Designing a minibinder for a bacterial DUF7660 protein

A protein surface that mixes acidic side chains with amides and exposed hydrophobic groups poses a chemical problem: its polar groups are already well served by water, and a binder must make up for the water it displaces. The site considered here, on a bacterial DUF7660 domain-containing protein, is such a surface.

Target sequence: MNTKEINTRDDFIKFLENLSSNARNNRSEWESKDLPSYFESMASWVEDMDGYYLNQKLPVPENVNWTFIADILMAARVYE

Starting minibinder, 67 residues: GSIYSAAERARLERKLAILEAILAGKATEADVESDPSLEGFKVDPPTPEDRREARRRIARIRKKLAQ

Co-folded model of the target and the binder:
């Protein structure tokens, strides 16, 4: 799923529906073992996120937006 | 015993090895491309920010592997 395309509320709703299906159907690709671990991964990624944006020559988000939330949710599947 | 399965431990150990290789200047673009969590890392050479991130991640992974 390409989070750069997640710009509106409707985009984000569809994204969450797809993410739910992905978690159900591709669970083995999710490295987070349970919900607490997923939340820890979100926190770890947010601590490190400047590198993700700077390496792509993108501004580091200063405020919450739909794309930023989607970035967190995608990263937390595999981040430690 | 560990709270992580053998497969989970293997994934963590592979991530650790790549991150250590990044700090040592020995990681390749293929190493980075093999792991979705490493999207955007530079390896020729890694930036100062990449090095700081790698150190934080190594510390987290080592803590997890100690469990």
């Amino acid at each position: 799923m390409n989070t750069k395309e997640i710009n509106t509320r409707d985009d984000f709703i569809k994204f969450l529906e797809n993410l739910s299906s992905n978690a159900r159907n591709n669970r083995s690709e999710w490295e987070s073992k349970d919900l607490p671990s997923y939340f820890e991964s979100m926190a770890s990624w947010v601590e490190d996120m400047d590198g993700y944006y700077l390496n792509q020559k993108l501004p580091v988000p200063e405020n919450v937006n739909w794309t930023f939330i989607a970035d967190i949710l995608m990263a937390a599947r595999v981040y430690e | 015993g560990s709270i992580y399965s053998a497969a989970e431990r293997a994934r963590l150990e592979r991530k650790l090895a790549i991150l250590e290789a990044i700090l040592a200047g020995k990681a390749t673009e293929a190493d980075v491309e093999s792991d979705p969590s490493l999207e955007g890392f530079k390896v020729d050479p890694p930036t100062p920010e990449d090095r700081r991130e790698a150190r934080r991640r190594i510390a987290r992974i080592r803590k997890k592997l100690a469990q």

All structures and changes in binding described here are computed, not measured. Each step makes one or two replacements in the best design so far and is compared with that design.

Problem 1. What happens on changing Arg11 to Tyr in the binder's first helix?

Solution. The modelled interaction gets much weaker. Arg11 lies against target Glu31 and forms a salt bridge with it, whereas the tyrosine variant cannot be placed reliably. A neutral ring probably cannot stand in for that charge pair, and Arg11 stays.

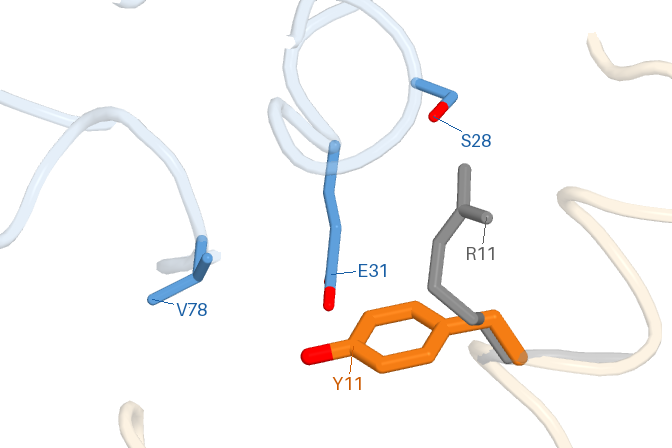
Arg11 to Tyr, overlaid on the earlier design's pose, with the old side chain gray, the new one orange and target Ser28, Glu31 and Val78 blue. In every panel, a dashed line is a polar contact in that particular model; the text follows the consensus of the predictions, so the two can differ.

Problem 2. How does the binder fare with Ser37 to Asn, in a loop?

Solution. It is expected to be a weaker binder, so Ser37 stays. Serine rests against target Val78 and Tyr79; asparagine instead hydrogen-bonds to the Val78 backbone. Binder Lys15 also loses its salt bridge to target Glu31, and binder Lys42 lets go of target Asn55. The new bond apparently fails to repay these losses.

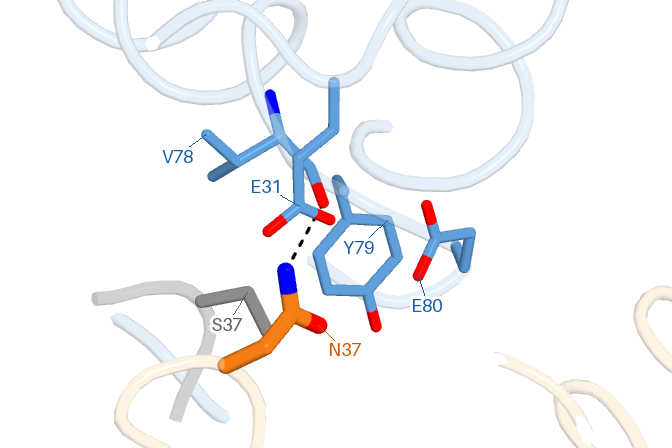
Ser37 to Asn, with target Glu31, Val78, Tyr79 and Glu80.

Problem 3. What follows from Arg11 to Phe in the first helix?

Solution. A much weaker binder is expected, and the replacement is dropped. As with tyrosine, no dependable bound arrangement emerges. Phenylalanine offers target Glu31 neither a charge nor a hydrogen bond, which may be why.

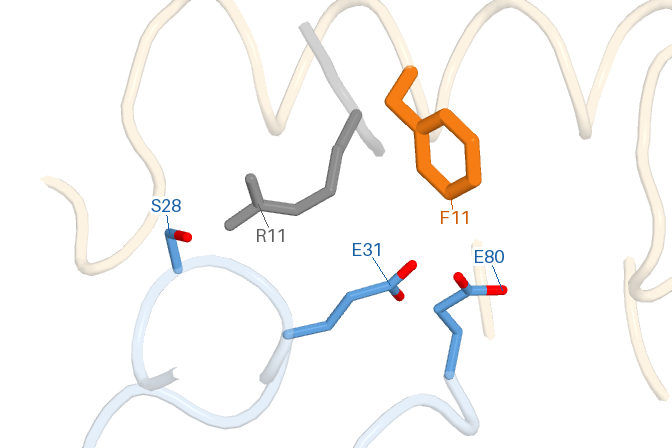
Arg11 to Phe, with target Ser28, Glu31 and Glu80.

Problem 4. What does Arg11 to Asn do at the same binder position?

Solution. The modelled interaction becomes far weaker, and Arg11 is retained. Asparagine hydrogen-bonds to target Glu31, but the salt bridge and packing are gone. Binder Ser37 also parts from target Tyr79, and binder Lys42 from target Asn55. A short, neutral amide seems a poor substitute for arginine's reach and charged tip.

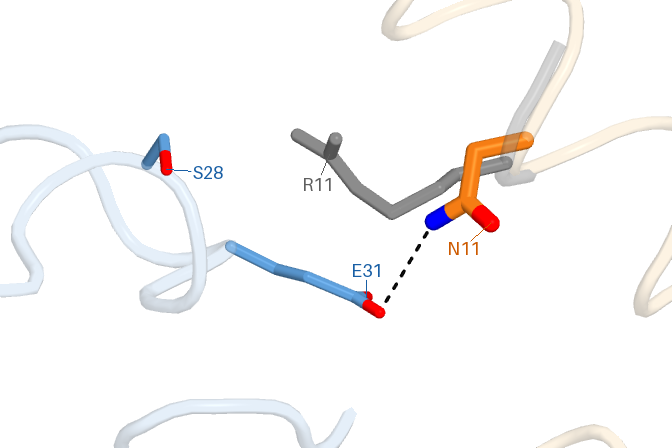
Arg11 to Asn, with target Ser28 and Glu31.

Problem 5. What is the effect of Lys15 to Asn in the binder's first helix?

Solution. This variant is expected to be a much weaker binder and is set aside. Lys15 bridges target Glu31 and Glu80 and hydrogen-bonds to the backbone of target Val78. With asparagine the binder's placement is uncertain, plausibly because a short, uncharged side chain cannot link those groups.

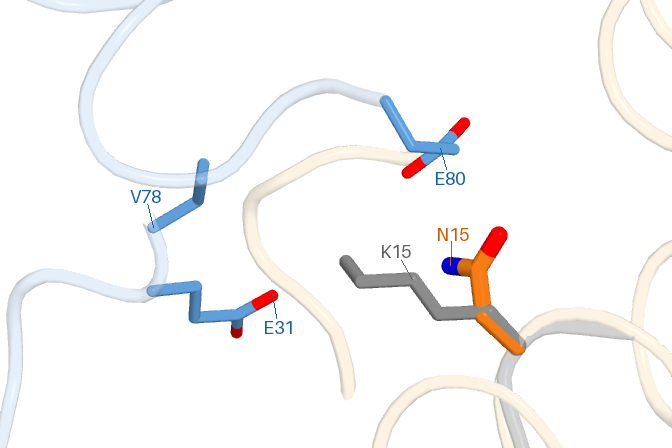
Lys15 to Asn, overlaid on the earlier design's pose, with target Glu31, Val78 and Glu80.

Problem 6. What happens with Ile3 to Arg, in a binder loop, together with Lys15 to Arg?

Solution. The modelled interaction gets stronger, and both replacements are carried forward. Arg15 keeps lysine's salt bridges and backbone hydrogen bond, while position 3 loses its backbone bond to target Lys33. Binder Glu49 and Arg57 now touch target Asp50 and Glu80 respectively, though some packing is lost elsewhere. Arginine's broad guanidinium group may suit the oxygens around position 15, but neither replacement can be credited alone.

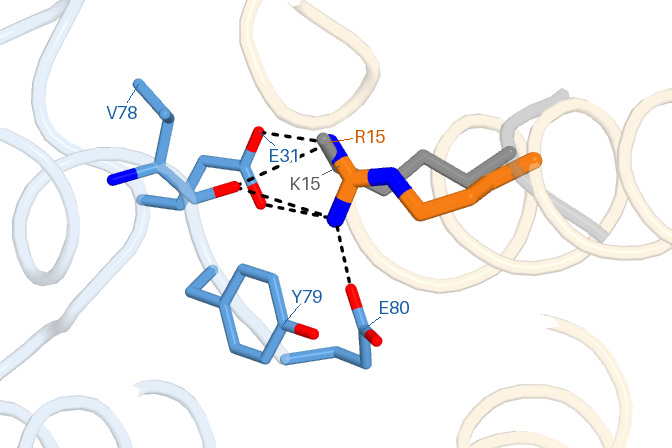
Lys15 to Arg, with target Glu31, Val78, Tyr79 and Glu80.

Problem 7. How does the binder respond to Arg11 to Lys plus the loop replacement Glu39 to Ser?

Solution. A weaker binder is expected, and neither is kept. Lys11 preserves the salt bridge to target Glu31 but not the packing, and Ser39 gives up a faint contact with target Tyr52. Binder Arg15 loses its bond to the target's Val78 backbone. Either replacement could be responsible.

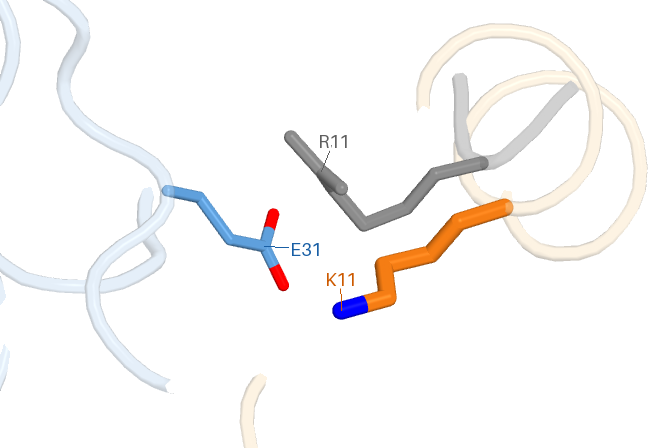
Arg11 to Lys, with target Glu31.

Problem 8. What comes of Glu53 to Gln in the binder's third helix?

Solution. The result is expected to be a stronger binder and becomes the best design so far. Glu53 holds a negative charge close to target Asp48. Glutamine keeps the packing there and the hydrogen bond to target Tyr79, but is neutral, so relief of repulsion is the likely benefit.

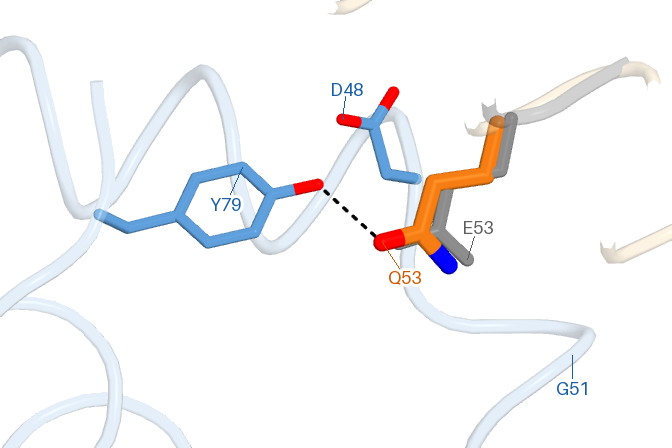
Glu53 to Gln, with target Asp48, Gly51 and Tyr79.

Problem 9. What does Arg60 to Tyr do, further along that helix?

Solution. It makes the modelled interaction much weaker, so Arg60 stays. Arginine sits against target Ser44 and forms salt bridges with target Glu47 and Asp48. Tyrosine instead hydrogen-bonds to target Glu40 and leans on Glu80, which apparently cannot make up for the lost charge pairs.

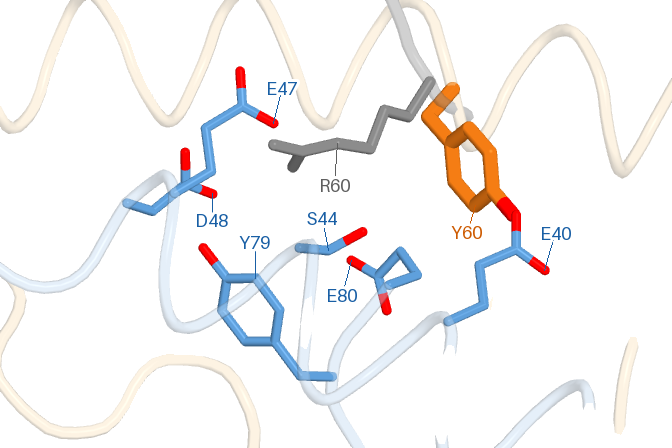
Arg60 to Tyr, with target Glu40, Ser44, Glu47, Asp48 and Glu80.

Problem 10. How does Arg56 to Asp, also in the third helix, affect the binder?

Solution. A far weaker binder is expected, and Arg56 is kept. Arginine lies along target Glu47 and Asp48, forming a salt bridge with the latter. Aspartate puts a negative charge beside both, probably turning attraction into repulsion.

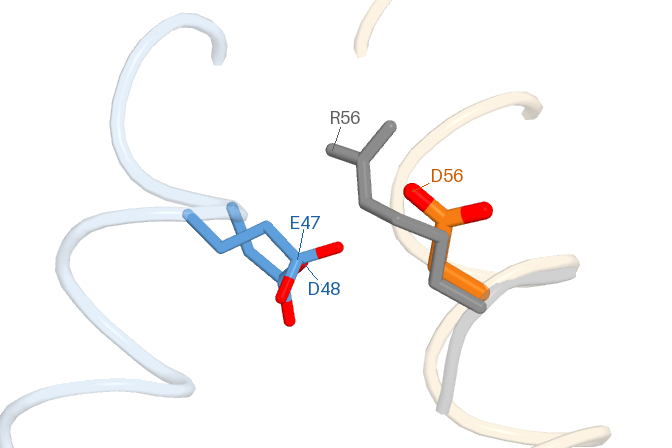
Arg56 to Asp, with target Glu47 and Asp48.

Problem 11. What is the effect of Ala59 to Glu in the same helix?

Solution. The modelled interaction gets stronger, and Glu59 is carried forward. Neither residue makes a lasting contact with the target, so the contacts do not explain the gain.

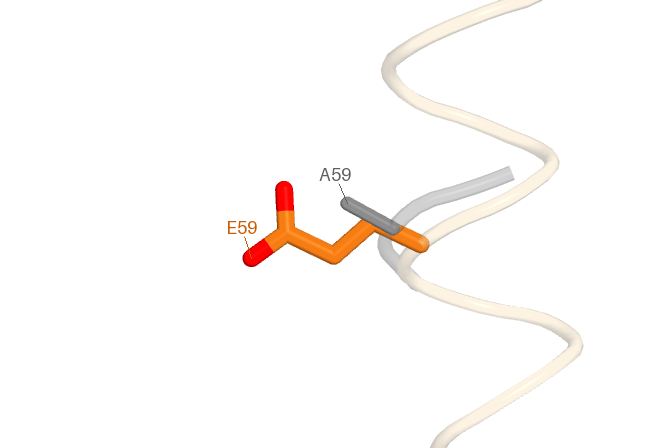
Ala59 to Glu, with no target residue near enough to be drawn.

Problem 12. What follows from pairing the binder loop replacements Ser37 to Met and Gly40 to Leu?

Solution. Together they make the modelled interaction weaker, and both are dropped. Met37 still touches target Val78, while Leu40 keeps the backbone bond to target Asn55 and adds packing against target Tyr52 and Gln56. However, binder Arg15 loses its bond to target Val78, and binder Glu39 and Arg56 lose packing. The added bulk may disturb the fit, though the two effects cannot be separated.

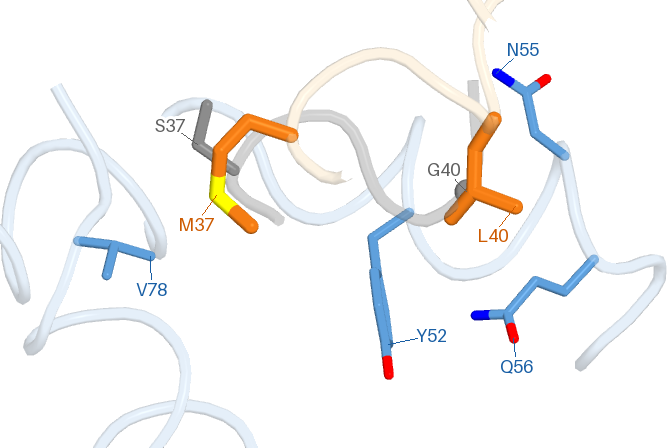
Ser37 to Met and Gly40 to Leu, with target Tyr52, Asn55, Gln56 and Val78.

Problem 13. What happens on changing Asp44 to Asn in a binder loop?

Solution. The modelled interaction is essentially unchanged, and Asp44 remains. Neither side chain steadily touches the target, which suggests that this charge matters little.

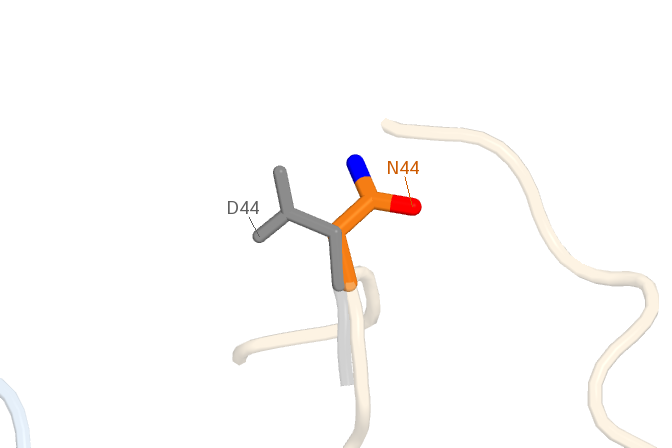
Asp44 to Asn, with no target residue near enough to be drawn.

Problem 14. How does the binder fare with Asp50 to Gln and Arg60 to Lys, both in its third helix?

Solution. It is expected to be a much weaker binder, so neither is adopted. Gln50 keeps the hydrogen bond to target Asn55 and adds packing. Lys60 pairs with target Glu47 but loses arginine's contacts with target Ser44, Asp48 and Glu80. That shrunken network is a plausible cause, although this step does not isolate it.

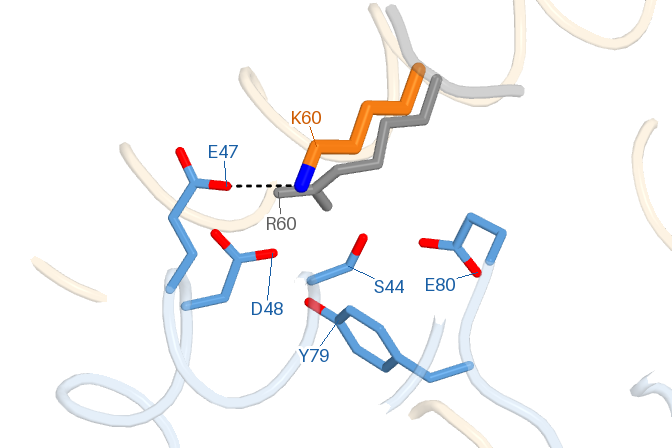
Arg60 to Lys, with target Ser44, Glu47, Asp48, Tyr79 and Glu80.

Problem 15. What comes of Thr47 to Ile in a binder loop?

Solution. A stronger binder is expected, and Ile47 joins the best design so far. Threonine only grazes target Asn55, whereas isoleucine settles against target Leu54, probably shielding hydrophobic surface from water. Binder Arg56 also gains a salt bridge to target Glu47, while binder Gln53 loses its bond to target Tyr79.

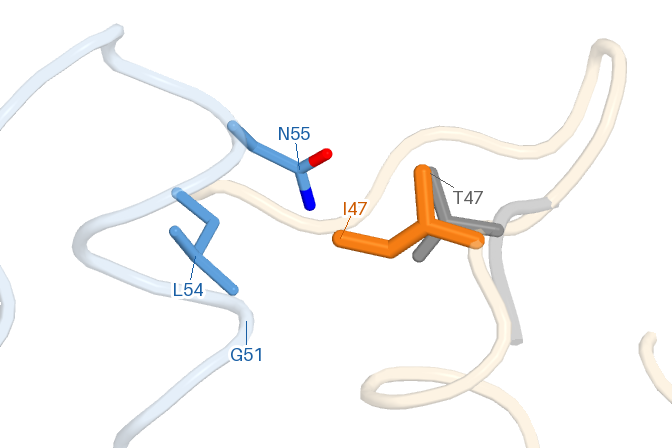
Thr47 to Ile, with target Gly51, Leu54 and Asn55.

Problem 16. What does Arg11 to Lys do to the binder on its own?

Solution. The modelled interaction gets much weaker, and Arg11 stays. Here lysine only brushes target Glu31, with no salt bridge, and binder Arg15, Pro36 and Ser37 all lose contacts with target Val78. Positive charge alone seems insufficient; arginine's longer reach and flat tip may steady this whole region.

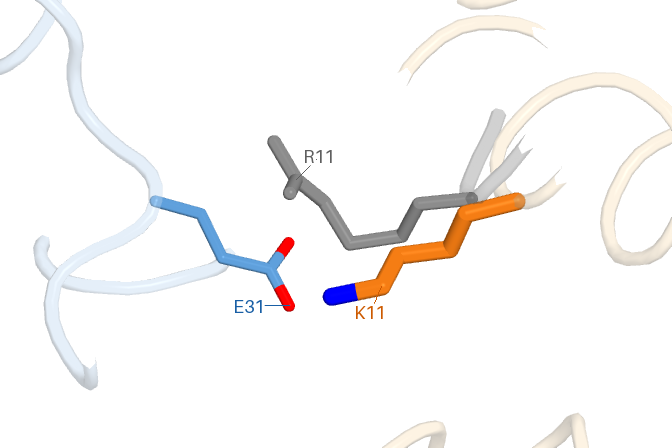
Arg11 to Lys, with target Glu31.

The best design overall comes from step 15 and is expected to be a much stronger binder than the start. It carries Ile3 to Arg, Lys15 to Arg, Thr47 to Ile, Glu53 to Gln and Ala59 to Glu, and its interface is predicted with confidence.

Final sequence: GSRYSAAERARLERRLAILEAILAGKATEADVESDPSLEGFKVDPPIPEDRRQARRRIERIRKKLAQ

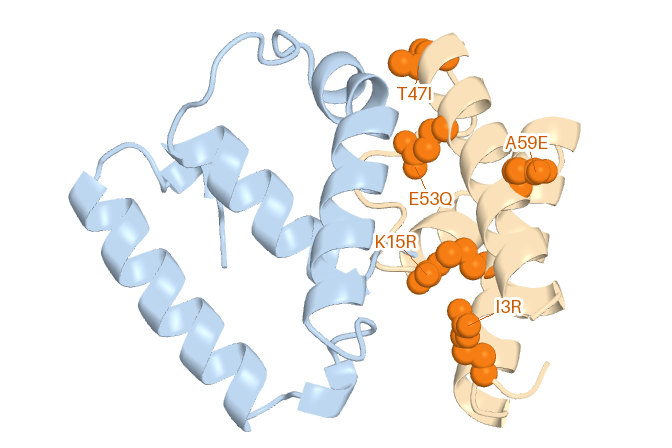
The whole final complex, with the target pale blue, the binder pale orange and side chains that differ from the start as orange spheres.

Against this target, the predictions favor arginines facing the acidic groups. In the binder's first helix, Arg11 pairs with target Glu31, and Arg15 links target Glu31, Glu80 and the Val78 backbone, contacts that lysine can also make from position 15. In the third helix, Arg56 and Arg60 engage target Glu47 and Asp48. Around these anchors, the predictions favor a neutral amide at binder position 53 beside target Asp48, a hydrophobic side chain at 47 against target Leu54 and, for unclear reasons, glutamate at 59.

They disfavor aromatics, asparagine or lysine at binder position 11, asparagine at 15 or 37, an acid at 53 or 56, and tyrosine at 60. Lysine at 60 and bulky residues at 37 and 40 also look unfavorable, though they appear only in paired replacements.